# Side-chain changes in a nanobody against a Burkholderiaceae ferredoxin

The target was the ferredoxin subunit of a non-heme iron oxygenase from Burkholderiaceae: MTEQRRQVATLDQVEEGETLRVELGDNALCLYRIQGEVYATDDLCTHGQASLADGLIIDGALIECPLHEGAFDIRTGAPARAPCKLALKRYAVHVEDDAVFVEL

The binder was a nanobody (VHH) with this starting sequence: EVQLVESGGGLVQPGGSLTLSCAASGFTFSIAILAWYRQAPGKKRELVAGVSISGGTQYMDSVKGRFTISRDNAKNSVYLQMNSLRAEDTAVYYCAAKEARLFGKRYWGQGTLVTVSS

Here is the predicted structure of the unmutated complex.
């Protein structure tokens, strides 16, 4: 498979402990910064029509869905709290010269 | 009209305590995520603490164990209890709210100054 890598942000745009929603055509990603490391998932909660970038990072590394209070592990994409049952798609992240890239 | 009105800032000695309060109106408070941010002169604004609609909390590492965020939905208010204050906590503190819905808006207060100095 051909790796498709895109710059989606600068490191300054993804603040520690914050989320950033990035639009990519028909889709959106959510970026997270936790203890200096950047992670990426789909922005749409798998349980319902909610943007994960509008949620809060809680308990160190969970993203809470703002609509139904379910949560996912940011590092793995795994559902961590009901009602969320299906994992988020994760994207590999590379940071080079303060640019944030994701592999699509 | 959305309003977020902070109070409780002031001058305090290192090791002291303050309670910041933020009274909110003009949006549905119970479905909003609430946060405190701070900005010191010449520095970027940073998230200090947040509280979700479920009551889950987030704290920046340097304030964990010293600061406690809480919300009171009956009073449409969010609080920041700040203990063991240090000189590096000096900043303008801003209350923020974000409606927990698709394309929900973020709202900001005007800020309250906290100065920690001998």
């Amino acid at each position: 498979m051909t790796e498709q890598r895109r710059q989606v942000a600068t490191l300054d745009q993804v603040e520690e402990g914050e989320t950033l929603r990035v639009e990519l055509g028909d889709n959106a990603l959510c970026l997270y910064r936790i203890q200096g490391e950047v992670y990426a998932t789909d922005d749409l909660c798998t349980h319902g029509q909610a943007s994960l970038a509008d949620g809060l990072i809680i308990d160190g590394a969970l993203i809470e869905c703002p609509l139904h209070e379910g949560a996912f592990d940011i590092r793995t994409g795994a559902p961590a709290r009901a009602p969320c049952k299906l994992a988020l798609k994760r994207y590999a992240v590379h940071v080079e010269d303060d640019a944030v890239f994701v592999e699509l | 009209e959305v309003q977020l009105v902070e109070s409780g800032g002031g001058l305090v000695q290192p090791g002291g305590s303050l309670t910041l309060s933020c009274a909110a109106s003009g949006f549905t408070f119970s479905i909003a995520i609430l946060a405190w941010y701070r900005q010191a002169p010449g520095k970027k604004r940073e998230l200090v603490a947040g509280v979700s609609i479920s009551g889950g909390t987030q704290y920046m590492d340097s304030v964990k164990g010293r600061f406690t965020i809480s919300r009171d939905n009956a009073k449409n208010s969010v609080y920041l209890q700040m203990n063991s204050l240090r000189a590096e906590d000096t900043a303008v503190y801003y209350c923020a709210a974000k409606e927990a819905r698709l394309f929900g808006k973020r709202y900001w207060g005007q800020g309250t100054l906290v100065t920690v100095s001998s």

The modelled site spanned the target's strand residues G17, E18 and R21, the stretch from A53 to I57, and E64 with the loop that follows it. Numbering is sequential along each chain and follows no antibody scheme.

The binder's I33, in CDR1, lay against target G55 and L56, while framework Y37 hydrogen-bonded to target E18. In CDR2, S52 and S54 hydrogen-bonded to target E64, and Q58 to the G17 backbone. CDR3 set K98 against target A53 and D54, A100 against P66, and F103 against R21.

All structures and binding outcomes here were computed from predicted interfaces, not measured. Each candidate was built from and compared with the parent sequence, meaning the best design up to that point.

## A100L and G104E

With A100L and G104E in CDR3, predicted affinity stayed about level, and the parent sequence was kept. L100 retained alanine's contact with target P66 and also reached D54. E104 packed against D54 too, bringing negative charges together. Repulsion may have offset the added packing and a new backbone hydrogen bond between binder T57 and target D59.

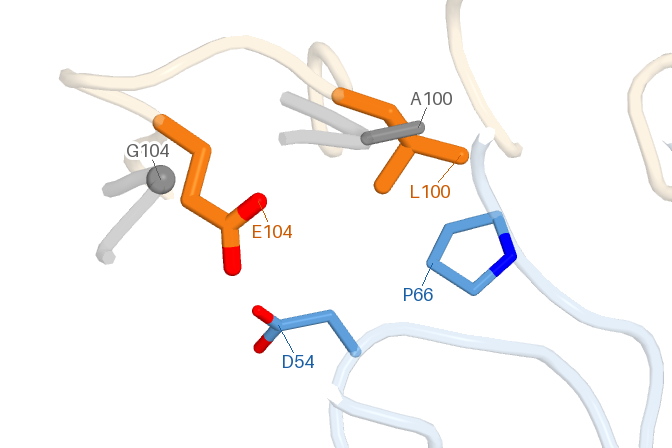
A100L and G104E are shown near target D54 and P66, with old side chains gray, new ones orange and target residues blue. Dashes in these pictures mark polar contacts in a single prediction; the text follows the consensus of the predictions, so the two can differ.

## S52R and I53V

The CDR2 pair S52R and I53V underperformed in silico and was dropped. S52 had rested on target L56 and hydrogen-bonded to E64, whereas I53 only grazed the surface. The candidate could not be placed reliably. Arginine may have been too long for serine's space, despite the acidic surroundings, but it was not tested alone.

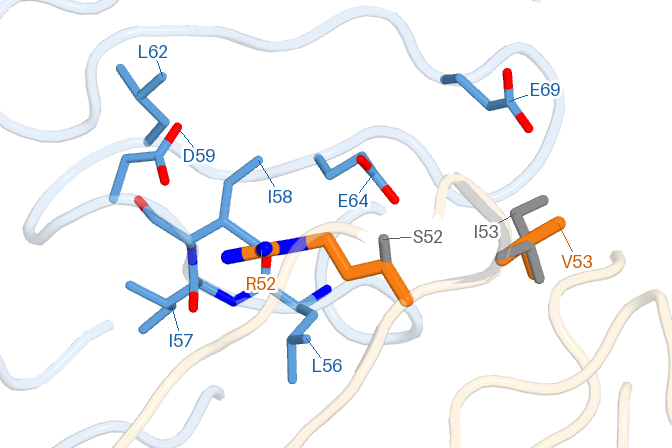
S52R and I53V are overlaid on the parent's pose near target L56, D59 and E64.

## K98E and R101T

Predicted affinity fell with K98E and R101T in CDR3, so neither was retained. K98 had hydrogen-bonded to the target's A53 backbone and leaned on D54, which R101 just brushed. No dependable pose emerged, but removing positive charges and adding a negative one beside an aspartate was plausibly unfavorable.

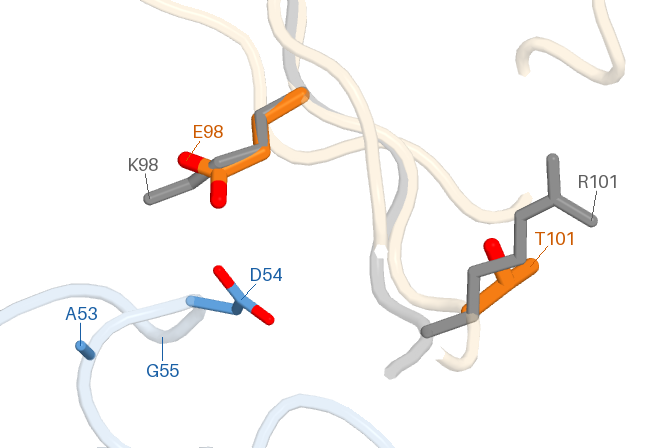
K98E and R101T are laid onto the parent's pose beside target A53, D54 and G55.

## K98H

On its own, K98H was predicted to be harmful, and lysine stayed. The binding geometry was uncertain. Histidine is shorter than lysine and mostly uncharged at neutral pH, so it may have neither reached the target's A53 backbone nor complemented D54.

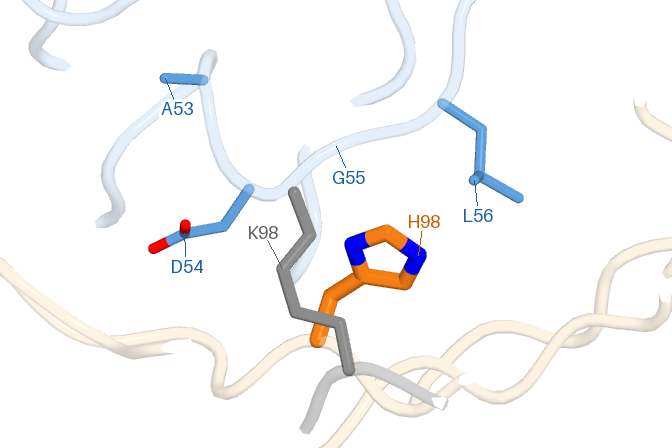
K98H is shown with target A53, D54, G55 and L56.

## I53L

The CDR2 change I53L was predicted to be harmless but offered no clear gain, and it was not adopted. Isoleucine had only skimmed target E64 and P66, and leucine made no consistent contact. Exchanging similar side chains at the margin of the interface apparently mattered little.

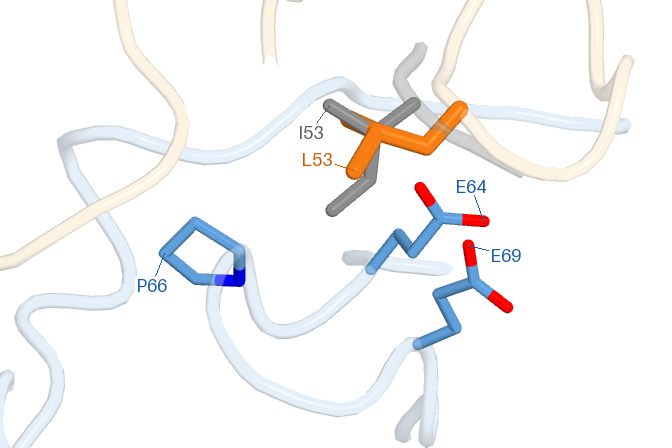
I53L appears near target E64, P66 and E69.

## S54D and F103L

A candidate with S54D in CDR2 and F103L in CDR3 was predicted to bind more weakly and was set aside. S54 had hydrogen-bonded to target E64 and touched E69, while F103 lay against R21. Aspartate could have repelled the glutamates, and leucine lacks the flat ring that suits an arginine neighbor. With no trustworthy pose, either explanation remained possible.

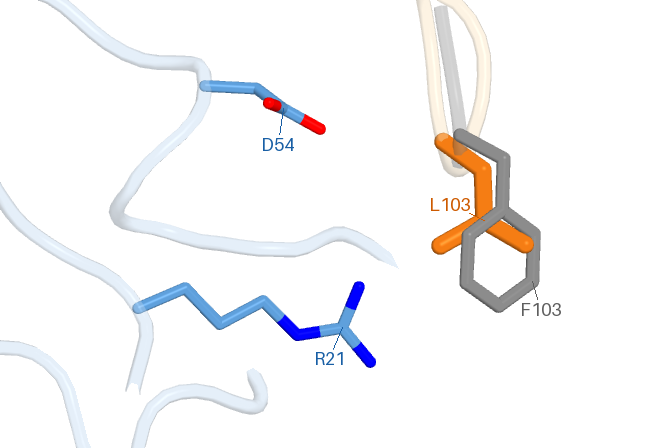
F103L is overlaid on the parent's pose with target R21 and D54.

## I33L and S54Y

Combining I33L in CDR1 with S54Y in CDR2 raised predicted affinity, and this candidate became the parent sequence. L33 stayed on target G55 but lost L56. Where serine had hydrogen-bonded to target E64, Y54 packed across E64, H68 and E69 and hydrogen-bonded to the backbone of L67 and H68. Binder K98 also gained a salt bridge to target D54.

Tyrosine offers a broad ring with a hydrogen-bonding tip, a good match for a loop with accessible backbone. That suggested a reason for the gain, although this candidate did not separate the two changes.

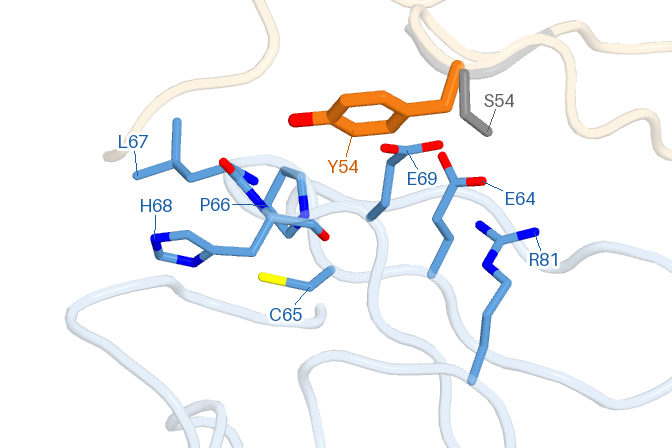
S54Y is shown beside target E64, L67, H68 and E69.

## G50A and R101Y

Predicted affinity was lower with G50A in CDR2 and R101Y in CDR3, and both were discarded. Each replaced a marginal contact with fuller packing, A50 on target L56 and Y101 on L67. Elsewhere, binder L33 shifted from target G55 to P66, and binder Y37 lost its hydrogen bond to E18. The interface seemed to have rearranged at a cost that the new contacts did not repay.

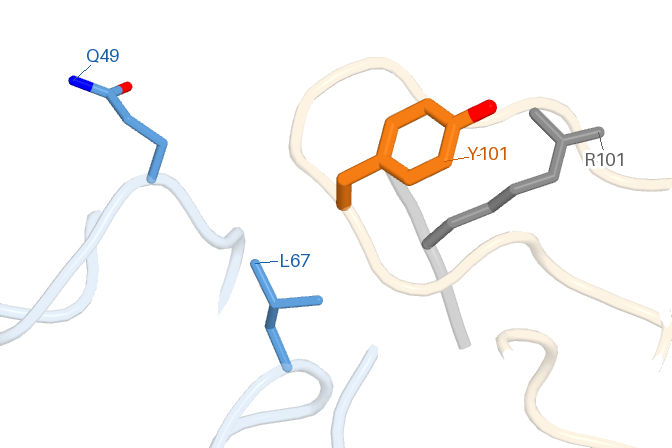
R101Y is drawn with target Q49 and L67.

## Y54S and G56Y

Together, Y54S and G56Y in CDR2 underperformed badly in silico, leaving the parent sequence in place. Serine removed the ring that had covered target E64, H68 and E69. Position 56, previously a glycine just touching target L56, I58 and E64, acquired a bulky side chain. Lost packing and crowding could both have contributed, but the pose was too uncertain to tell.

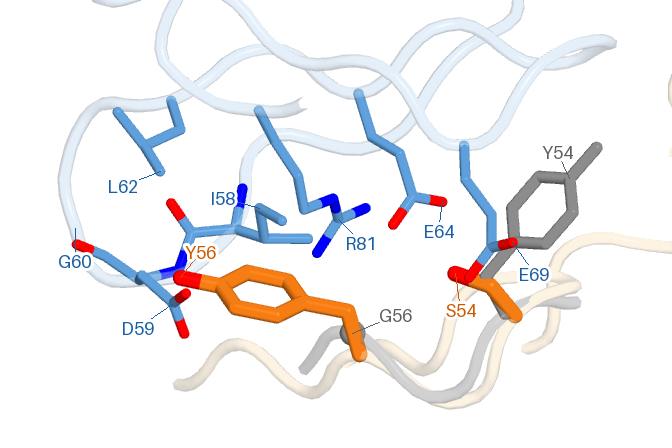
Y54S and G56Y are laid onto the parent's pose near target I58, E64 and E69.

## L33I and R101F

The candidate carrying L33I in CDR1 and R101F in CDR3 was predicted to bind more tightly and became the parent sequence. Restored I33 regained target L56 while keeping G55. Unlike the loosely engaged arginine, F101 packed against target L67, and its backbone hydrogen-bonded to D54.

Binder F103 lay against target R21 and S51, and binder K98 traded its D54 salt bridge for a hydrogen bond to the G55 backbone. Better coverage of the target's leucines may explain the result, with neither change's share established.

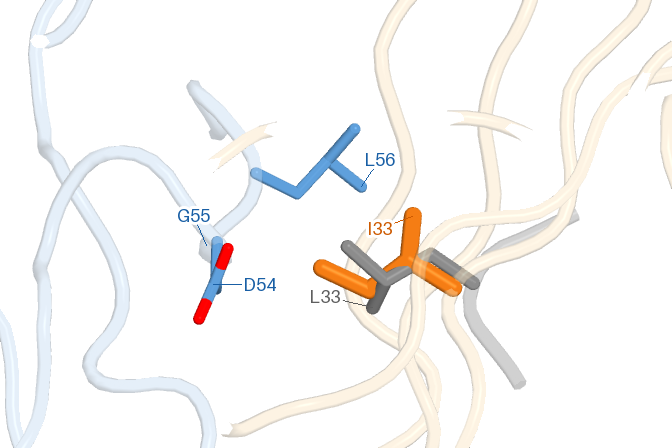
L33I is shown against target D54, G55 and L56.

## A100P

Predicted affinity rose with A100P in CDR3, which joined the parent sequence. In the preceding parent, alanine had made only glancing contact with target D54, P66 and L67. Proline settled against L67, alongside binder F101. Its ring adds nonpolar surface and restricts the backbone, so it may also have steadied the loop in a suitable shape.

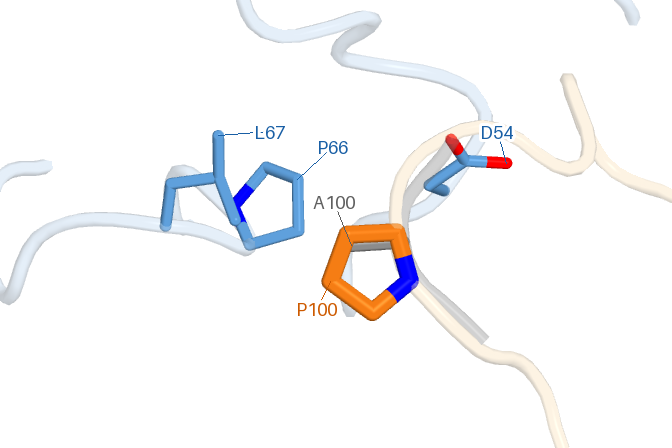
A100P appears with target D54, P66 and L67.

## Y54R

Y54R in CDR2 caused a steep fall in predicted affinity and was rejected. Arginine packed against target E69 and formed a salt bridge with it, but gave up tyrosine's packing on E64 and H68 and its hydrogen bonds to the loop backbone. Complementary charge appeared to be a poor substitute for that fit.

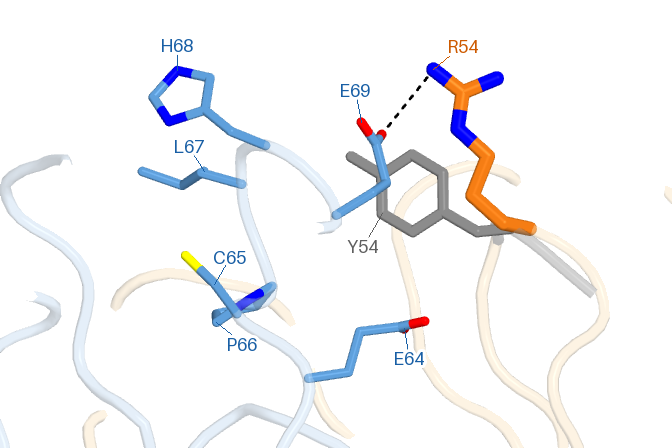
Y54R is shown along the target stretch from E64 to E69.

## G50Y

The CDR2 change G50Y was predicted to be very harmful, so glycine remained. It had sat just within reach of target L56, and the tyrosine version yielded no reliable complex. Taken with the earlier candidate containing G50A, this suggested little room for a side chain here.

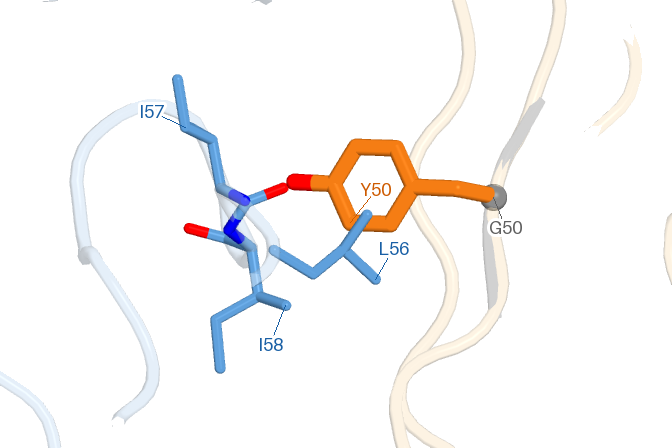
G50Y is overlaid on the parent's pose beside target L56, I57 and I58.

## Q58R

With Q58R in CDR2, the nanobody was predicted to bind much more weakly, and the change was dropped. Glutamine had hydrogen-bonded to the target's G17 backbone while lying across L56 and I57. No clear arrangement was obtained with arginine, whose longer, charged side chain may have suited this partly nonpolar patch poorly.

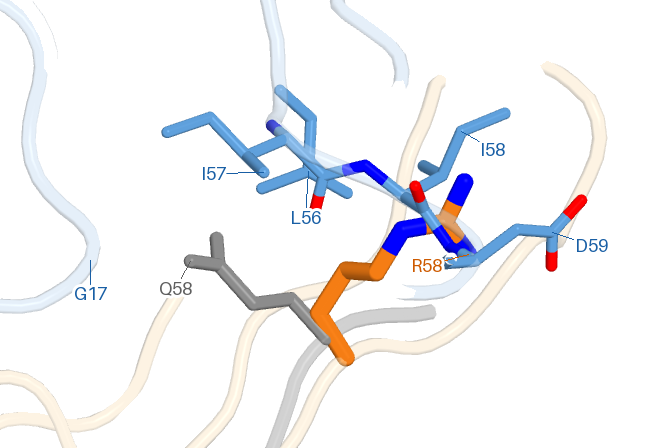
Q58R is laid onto the parent's pose near target G17, L56 and I57.

## V51W and Y54H

Predicted affinity was far lower with V51W and Y54H in CDR2, and neither was kept. W51, like valine, hardly met target L56. H54 preserved tyrosine's packing partners and the hydrogen bond to the target's H68 backbone, but lost the one to L67. These modest differences did not explain so large a drop. Tryptophan might have strained the nanobody itself.

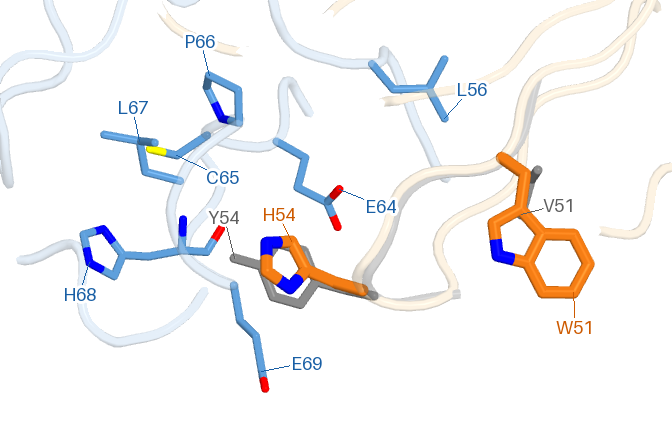
V51W and Y54H are drawn with target L56 and residues E64 to E69.

## Q58M and F103D

Q58M in CDR2 with F103D in CDR3 underperformed the parent sequence in silico and went no further. M58 kept target L56 but lost I57 and the hydrogen bond to G17, which methionine's side chain cannot donate. D103 gave up phenylalanine's contacts with target R21, S51 and D54. Binder K98, P100 and G104 also lost contacts, suggesting a wider loosening of CDR3.

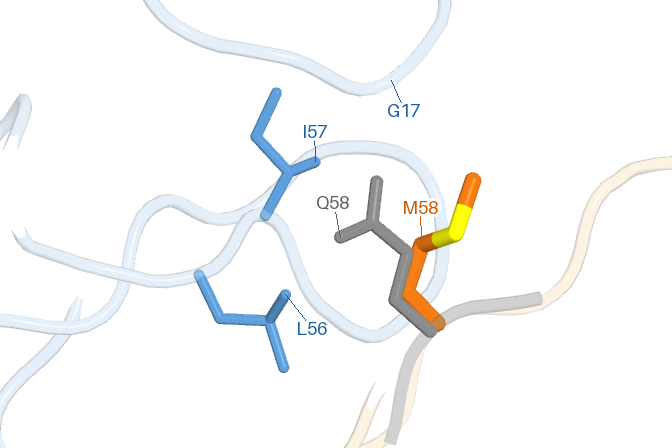
Q58M is shown with target G17, L56 and I57.

## Y54S and G104E

Pairing Y54S in CDR2 with G104E in CDR3 lowered predicted affinity, so the parent sequence stood. S54 hydrogen-bonded to target E64 and touched E69, but no longer reached L67 or H68. The G104 backbone had hydrogen-bonded to target D54, whereas E104 found no lasting partner. Either loss could have mattered.

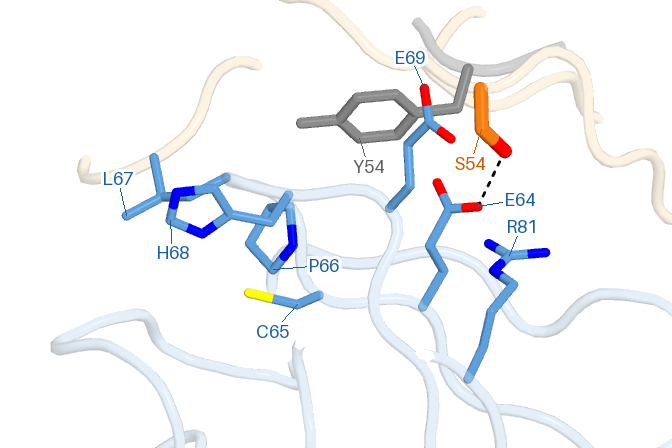
Y54S appears beside target E64, L67, H68 and E69.

## R106F

Predicted affinity fell sharply with R106F in CDR3, and arginine was retained. In the parent sequence it formed a salt bridge with target E18. The candidate's placement was unresolved, but phenylalanine cannot supply that charge pairing, a likely reason for the drop.

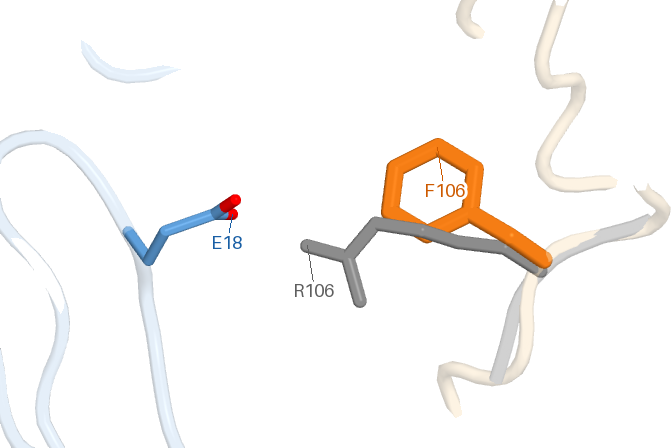
R106F is overlaid on the parent's pose next to target E18.

## F101L and R106N

The CDR3 changes F101L and R106N were predicted to be strongly harmful together and were not carried forward. L101 only brushed target D54 and L67, and neutral N106 lost the E18 salt bridge. Binder K98, P100 and F103 also let go of target G55, L67 and R21, respectively. This was consistent with a need for R106, though losing the ring at 101 may have added to the damage.

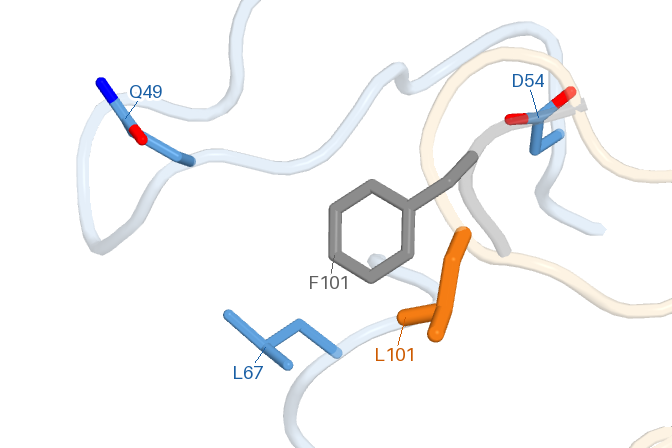
F101L is shown near target Q49, D54 and L67.

## The resulting sequence

The best design carried S54Y, A100P and R101F, with position 33 back at isoleucine. It far outperformed the starting nanobody in silico, and its interface was predicted with moderate confidence.

Its sequence was: EVQLVESGGGLVQPGGSLTLSCAASGFTFSIAILAWYRQAPGKKRELVAGVSIYGGTQYMDSVKGRFTISRDNAKNSVYLQMNSLRAEDTAVYYCAAKEPFLFGKRYWGQGTLVTVSS

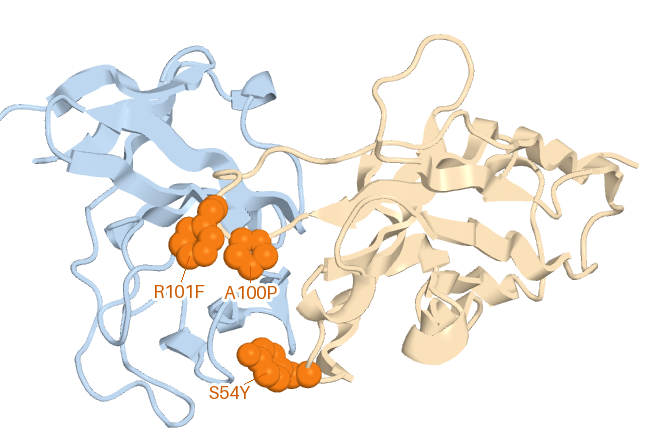
The whole complex is shown with the target pale blue, the binder pale orange and the side chains changed by S54Y, A100P and R101F as orange spheres.

## What the predictions favored against this target

At the target's E64 to E69 stretch, the predictions favored tyrosine at binder position 54, combining ring packing with hydrogen bonds to the backbone. Proline at 100 and phenylalanine at 101 covered target L67, although only proline's gain was shown in isolation. Around target L56, the preferred binder had an aliphatic residue at 33 and glutamine at 58, which also reached the G17 backbone.

Positive charge was favored in particular places. Binder K98 lay against target D54 and hydrogen-bonded to the neighboring backbone, while binder R106 paired with target E18, also the partner of binder Y37. Framework K44 formed salt bridges with target D12 and E15, but neither it nor Y37 was varied. The best model also placed aromatic F103 on target R21 and S51, with the backbones of binder F101, F103 and G104 hydrogen-bonding to target D54.

The predictions argued against bulk at binder position 50, arginine at 54 or 58, and replacing K98 or R106. Paired changes gave less direct warnings against large residues at 51, 52 and 56 and acidic ones at 54, 98 and 103. Acidic as this site was, shape and backbone hydrogen bonding appeared to count for more than extra positive charge.